# Side-chain changes in a minibinder against a BON domain protein

The starting design was a 93-residue minibinder with three helices, and it could not be placed reliably on its target, a BON domain-containing protein from a Caldilineaceae bacterium. Every structure, gain, loss and tie described here was a computational estimate, not a measurement.

Target sequence: MVRVDQNTTDRIVAWRVRDALAAHPLLGGHMAQITVIASYEGVVLDGWAHDEEVRRLAETLARRAAGARSIQTNLTMRCTRRQTFEHS

Starting binder: NPPSPEEQKIIDELDERTMAYMKKIVKLVLELLSELDNPSSPEDEERILRKLKFLMRMFIRFSNFYDKLDEEPVEDLIEEFEEISREFEAFLA

A model of the two together, with the target as the first chain:
């Protein structure tokens, strides 16, 4: 039952990645909004991240959860911009 | 009642400082996750996990505080920020 085991593994990997990212407060609300898309070839992270460090965190957590599956990042970077009165 | 211009300046500074702390926590978590790849012992692994747990809790506190910037009197915001930042700075020491 290799195909059944492989499909189950792909679903388990996708749920593991989703759980790892959803459980991580650093990847919520203010810092990122990420959707996890799993395929037979790997895992895709789609959405946005506040900056490069948040993107790297998401990738790191996803790789840890995905095991041997590849991670592809489709995260746009969205810096919070302050209306400046002194710091611009 | 909306804050005065002077109060808004303070709120903007708290916003900036809170975001800076949240970004610093992200960087520290990345470093600890890297250490977690090759812990020197089970005891070292537990220490790293405890630090990660603390950082997650502090991030939640800063994030909740960030949401309050629009909702609370400035005097209360200053006091809460000092409390949260003092605890986090003690961890860094």
């Amino acid at each position: 039952m290799v195909r059944v085991d492989q499909n189950t593994t792909d679903r388990i990997v996708a749920w593991r990645v989703r759980d790892a990212l959803a459980a991580h407060p650093l990847l919520g609300g203010h810092m990122a909004q990420i959707t996890v898309i799993a395929s037979y070839e790997g895992v895709v992270l789609d959405g946005w991240a506040h900056d490069e460090e948040v993107r790297r965190l998401a990738e790191t957590l996803a790789r840890r959860a995905a095991g041997a599956r590849s991670i592809q990042t489709n995260l746009t970077m969205r810096c919070t911009r302050r209306q400046t009165f002194e710091h611009s | 009642n909306p804050p005065s211009p002077e109060e808004q300046k303070i709120i903007d500074e708290l916003d900036e400082r809170t975001m800076a702390y949240m970004k610093k926590i992200v960087k520290l978590v990345l470093e600890l996750l890297s250490e977690l790849d090759n812990p020197s012992s089970p005891e070292d692994e537990e220490r790293i996990l405890r630090k990660l747990k603390f950082l997650m809790r502090m991030f939640i506190r800063f994030s909740n505080f960030y949401d309050k910037l629009d909702e609370e009197p400035v005097e209360d915001l200053i006091e809460e920020f000092e409390e949260i930042s003092r605890e986090f700075e003690a961890f860094l020491a």

Each trial changed the parent, meaning the best design at that point, and was compared with it.

## Trial 1: L30F/L33S

L30F/L33S was predicted to underperform the parent. It replaced two leucines on binder helix 1 with an aromatic ring and a small polar side chain. Neither design had a dependable placement, so contacts could not explain the result.

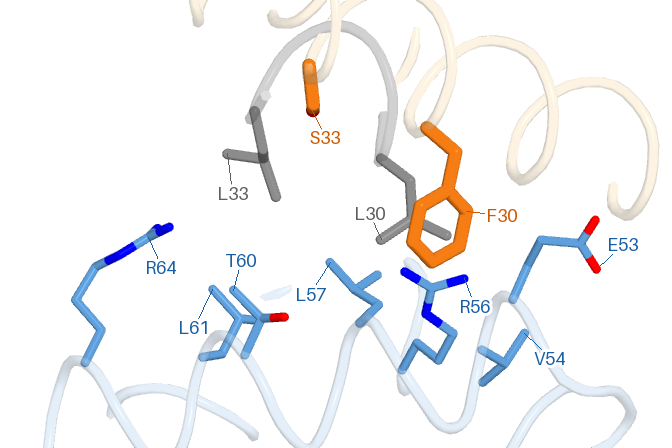
L30F/L33S, with old side chains gray, new ones orange and target residues, including Glu53, Leu57 and Arg64, blue. These views use one predicted model apiece and draw its polar contacts as dashes; the text follows the consensus of the predictions, so the two can differ.

## Trial 2: K9N/V29S

K9N/V29S made the modelled binder stick less tightly. Helix 1 lost a positive charge and a small hydrophobic side chain, but the binding mode remained uncertain and neither change could be singled out.

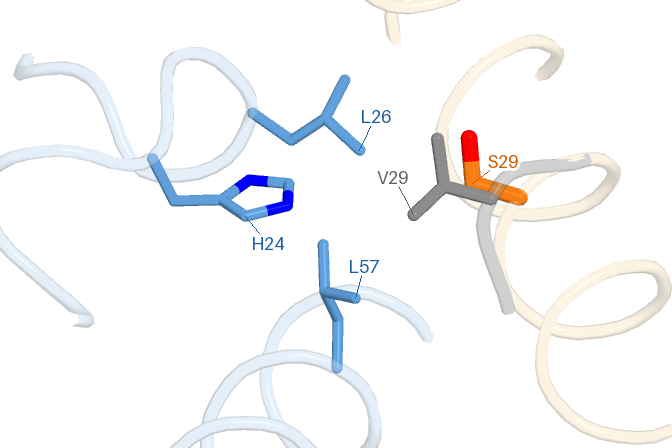
V29S with target His24, Leu26 and Leu57.

## Trial 3: M56K

The model suggested that M56K enhanced recognition of the target. The binder now took a definite position, with Lys56 on helix 2 lying against His24 and Pro25 in a target loop. Lysine may have suited this spot because its hydrocarbon stem can pack against rings while its charged tip stays in water. M56K was carried forward.

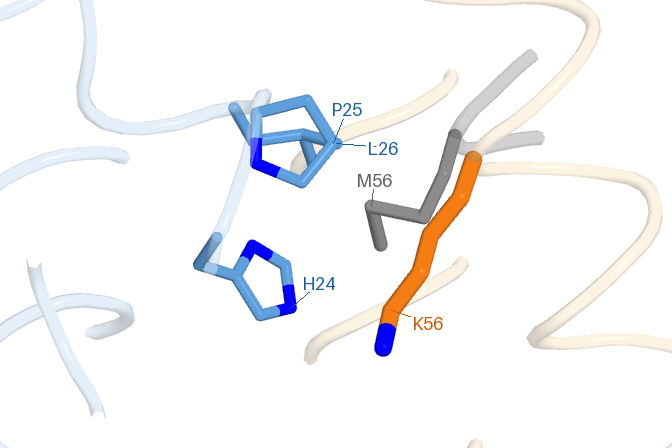
M56K with target His24, Pro25 and Leu26.

## Trial 4: K9M

K9M was predicted to weaken binding. Neither lysine nor methionine at this early position in helix 1 made a lasting contact with the target, so the interface offered no explanation.

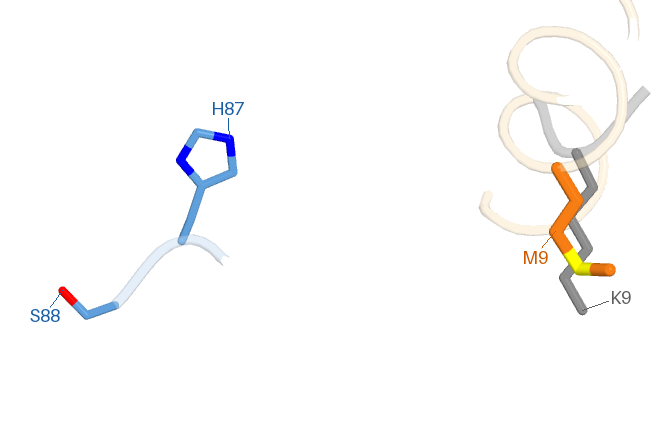
K9M with target His87 and Ser88.

## Trial 5: Y66E

With Y66E, the binder's predicted hold loosened sharply. Tyr66 on helix 2 had rested against target His30, and with glutamate there the binder no longer docked reliably. A short, charged side chain was probably a poor replacement for the ring's packing surface.

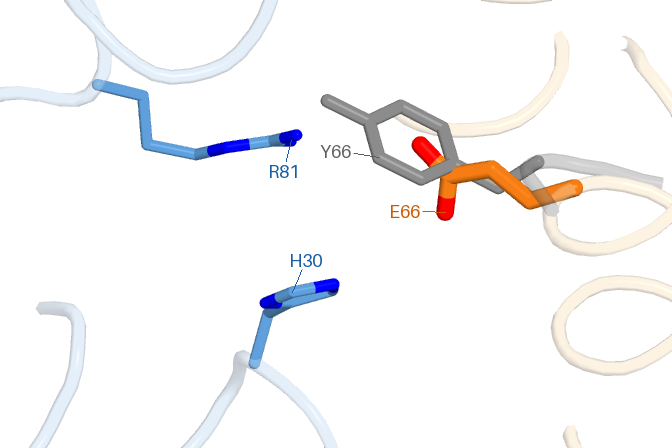
Y66E with target His30 and Arg81.

## Trial 6: S40K/R86S

S40K/R86S roughly matched the parent in predicted binding and was not kept. Binder position 40, in a loop, and position 86, on helix 3, had no persistent target partner before or after, which may be why moving a positive charge between them mattered little.

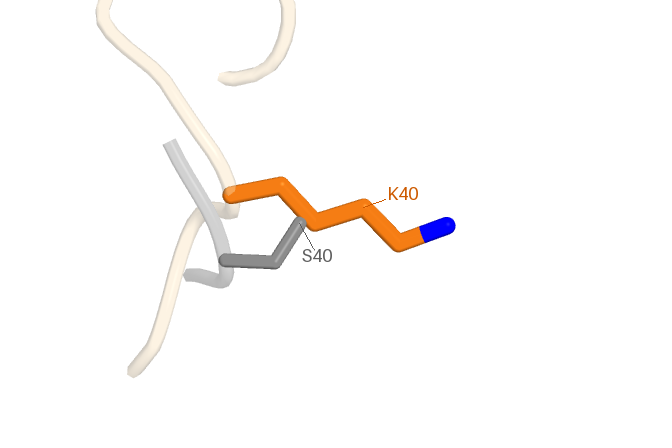
S40K, with no target residue near enough to draw.

## Trial 7: I25L/F59A

Put simply, I25L/F59A made the binder stick far more tightly in the model. On helix 1, Ile25 had only grazed target Leu26, whereas Leu25 packed against it. On helix 2, Phe59 had covered target Pro25, Leu26 and Met31, and Ala59 retained Pro25 and Leu26.

The surrounding contacts shifted too. Binder Met22 gained target Leu26 and binder Val26 gained target Met31, while binder Val29 eased off target Leu26 and binder Lys56 left target His24. Removing the bulky ring may have let helix 1 settle onto the hydrophobic loop, although neither change was tested alone. Both were carried forward.

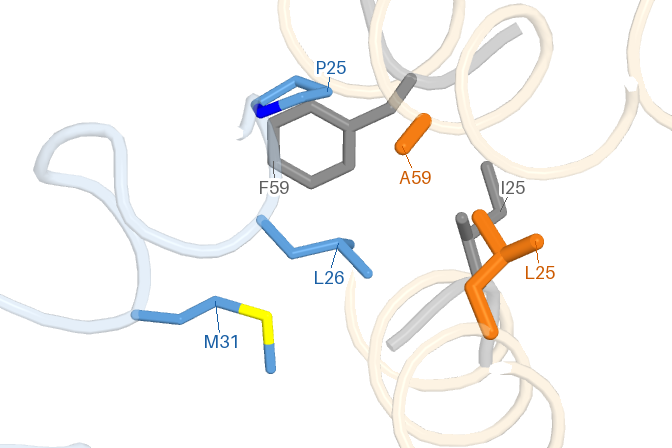
I25L/F59A with target Pro25, Leu26 and Met31.

## Trial 8: L30K/L33E

The model indicated that L30K/L33E severely hindered recognition. On binder helix 1, Leu30 had lain against target Glu53, Arg56 and Leu57, and Leu33 against target Thr60 and Arg64. The variant had no trustworthy placement. Although the new charges looked complementary to Glu53 and Arg64, this target helix apparently favored nonpolar packing at one or both sites.

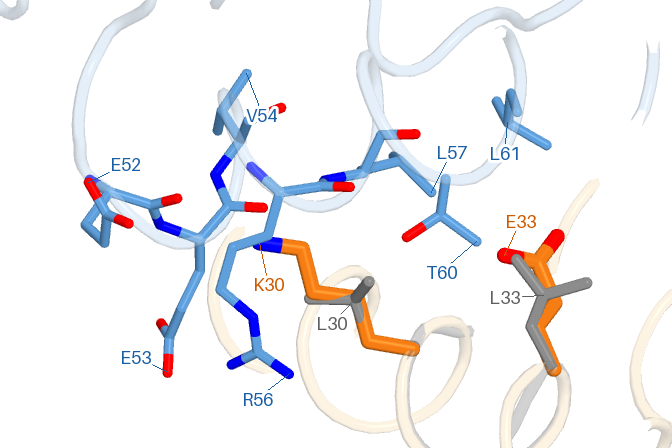
L30K/L33E laid onto the parent's pose, with target Glu53, Arg56, Leu57 and Thr60.

## Trial 9: V29F

V29F was predicted to leave binding about the same. Val29 on helix 1 had skimmed target His24, Leu26 and Leu57, and Phe29 made fuller contact with His24 and Leu26. However, binder Leu25 lost target Leu26 and binder Met19 lost target His50, so the gains and losses may have cancelled. The parent kept its valine.

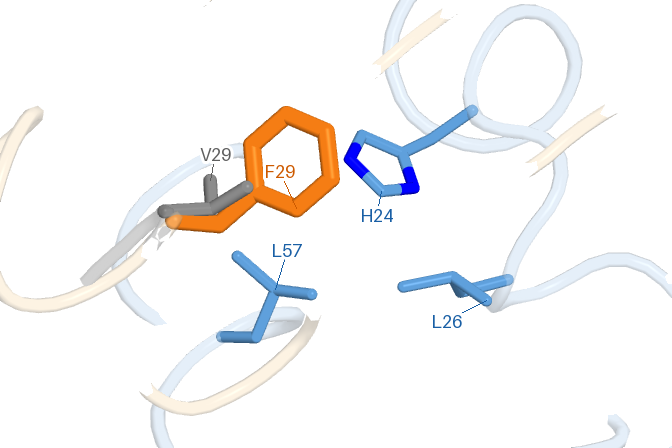
V29F with target His24, Leu26 and Leu57.

## Trial 10: Q8V/S63Y

With Q8V/S63Y, the computed grip slackened. Position 8 on helix 1 had no stable contact in either form. On helix 2, Ser63 had brushed target Pro25 and His30, while Tyr63 packed against target Gly28 and His30 and hydrogen-bonded to the Gly29 backbone. Meanwhile, binder Val26 lost target Met31, which perhaps outweighed the new contacts.

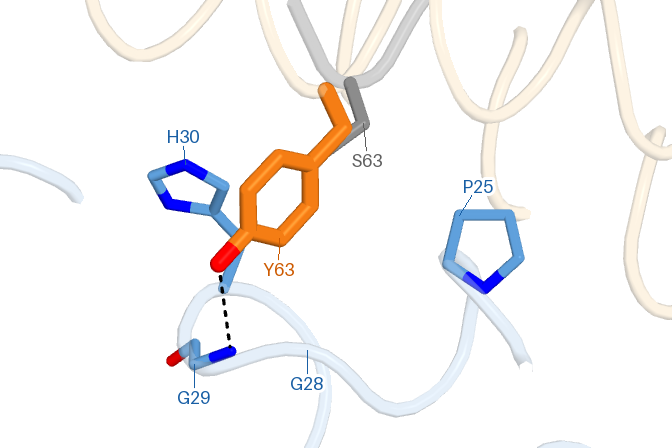
S63Y with target Pro25, Gly28, Gly29 and His30.

## Trial 11: M19R

M19R fell far below the parent in predicted binding. Met19 on helix 1 had touched target Met31 and His50, but arginine found no steady partner. Binder Met22 and Val26 also lost Met31, and binder Lys23 lost His50. A charge beside this hydrophobic cluster seemed to unsettle the neighboring turns of the helix.

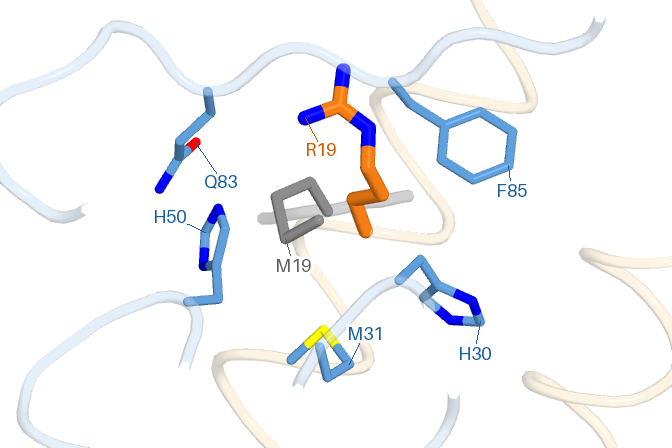
M19R with target His30, Met31 and His50.

## Trial 12: D37K

D37K left the modelled binder sticking much as before and was not retained. Asp37 on helix 1 had formed a salt bridge with target Arg64. Lysine made no lasting contact, and binder Met19 lost target His50. The bridge apparently added little, as is common for ion pairs that compete with water.

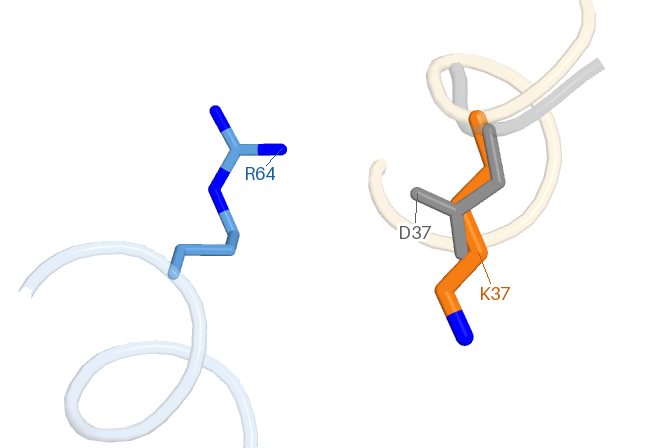
D37K with target Arg64.

## Trial 13: K27E/L33Y

The model suggested that K27E/L33Y hardly affected recognition. On helix 1, Lys27 had scarcely reached target Glu53, while Glu27 packed against it and brought like charges together. Binder Tyr33 kept the leucine's contacts with target Thr60 and Arg64 and added Leu61. Binder Met19 again lost target His50. Extra packing may have offset repulsion, or both changes may have mattered little. Neither was kept.

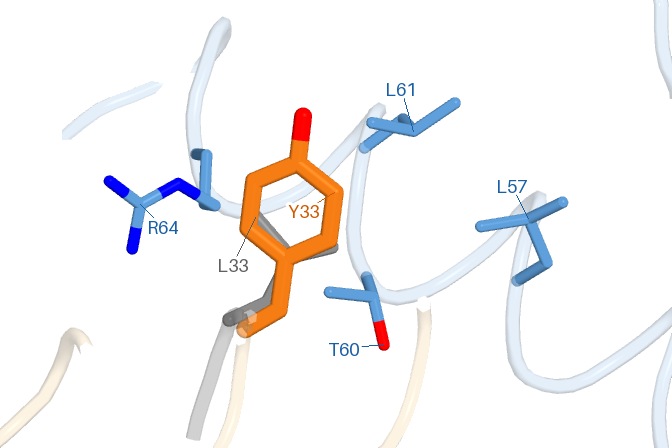
L33Y with target Leu57, Thr60, Leu61 and Arg64.

## Trial 14: S63D/Y66R

S63D/Y66R was computed to weaken binding. On helix 2, Asp63 kept only the serine's glancing contact with target His30. Tyr66 had packed against target His30 and Arg82, whereas Arg66 met only His30, adding a hydrogen bond. As with Q8V/S63Y, a new hydrogen bond came with the possibly costlier separation of binder Val26 from target Met31.

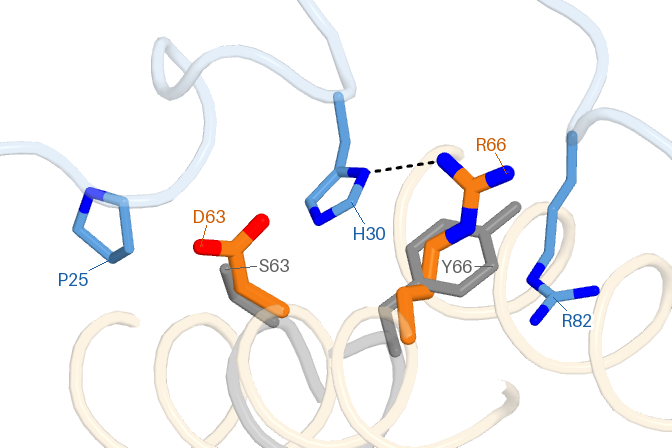
S63D/Y66R with target Pro25, His30 and Arg82.

## Trial 15: I60A/Y66L

With I60A/Y66L, the predicted hold tightened. On helix 2, Ala60 contacted target Pro25 as isoleucine had, and Leu66 kept target His30 while giving up Arg82. Smaller nonpolar side chains may have fitted the loop more comfortably, but the contacts did not show why, or which change helped. Both were carried forward.

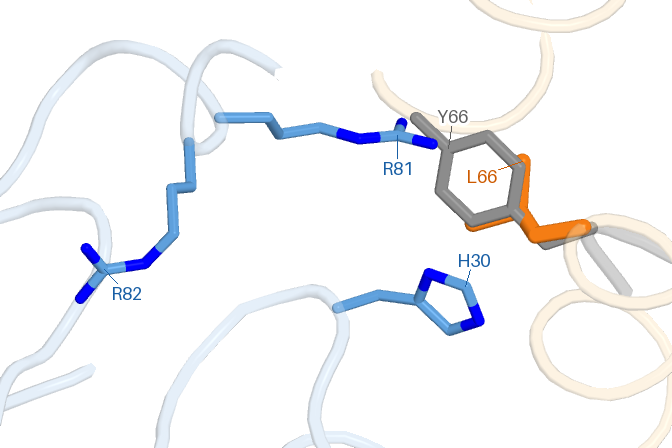
Y66L with target His30, Arg81 and Arg82.

## Trial 16: M19L/V26M

M19L/V26M was predicted to underperform the parent by a wide margin. On helix 1, Met19 had touched target Met31, and Val26 had nestled among target Leu26, Met31, Glu53, Val54 and Leu57. The variant could not be positioned with confidence, although both replacements were hydrophobic. Methionine may have overfilled the valine's site, or branched leucine may have fitted poorly at position 19.

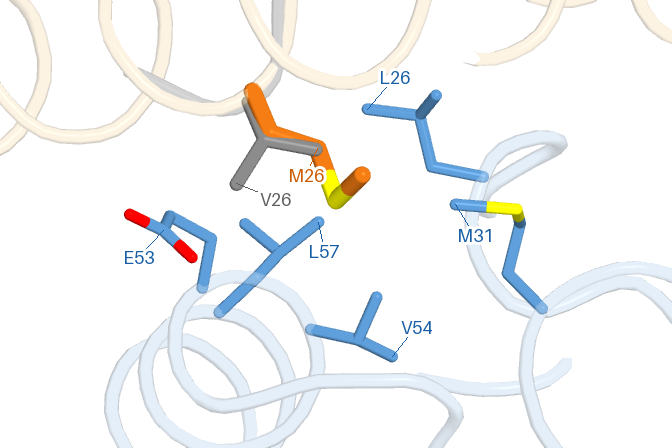
V26M with target Leu26, Met31, Glu53, Val54 and Leu57.

## The design with I25L/M56K/F59A/I60A/Y66L

The best design came from trial 15. It had a confidently modelled interface and far better predicted binding than the start.

Final binder: NPPSPEEQKIIDELDERTMAYMKKLVKLVLELLSELDNPSSPEDEERILRKLKFLKRMAARFSNFLDKLDEEPVEDLIEEFEEISREFEAFLA

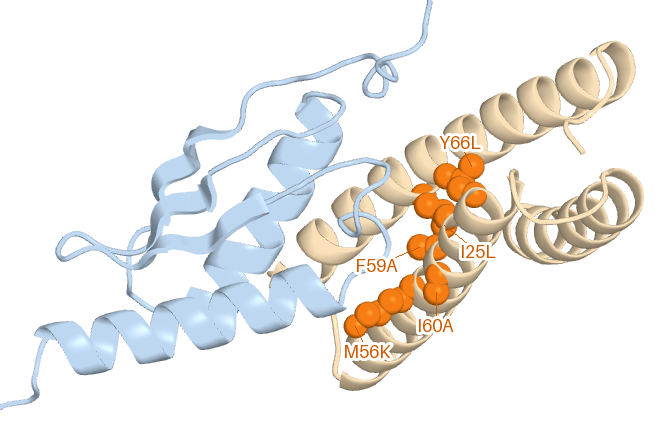
The whole final complex, with the target pale blue, the binder pale orange and side chains that differ from the start as orange spheres.

## What the predictions favored

The predictions favored a largely hydrophobic face on binder helix 1. Met19, Met22, Leu25 and Val26 gathered around target Leu26 and Met31, while binder Leu30, Leu33 and Leu36 followed the target helix from Glu53 to Arg64. The contact between binder Val26 and target Met31 appeared with the large gain and vanished in several setbacks, so it looked especially worth preserving.

On helix 2, the favored side chains were lysine at 56 and small alanines at 59 and 60 against target Pro25, with a nonpolar leucine at 66 against target His30. Of these, only the lysine was introduced alone. Binder Lys23 and Asp67 supplied hydrogen bonds to target His50 and His30 respectively, though their value was untested.

The model tolerated aromatic rings at binder positions 29 and 33, and loss of the salt bridge at 37. It disfavored arginine at 19, glutamate at 66, paired charges at 30 and 33, and reshaping 19 and 26 together. Extra hydrogen bonds to the target loop did not pay off when packing against Met31 was lost.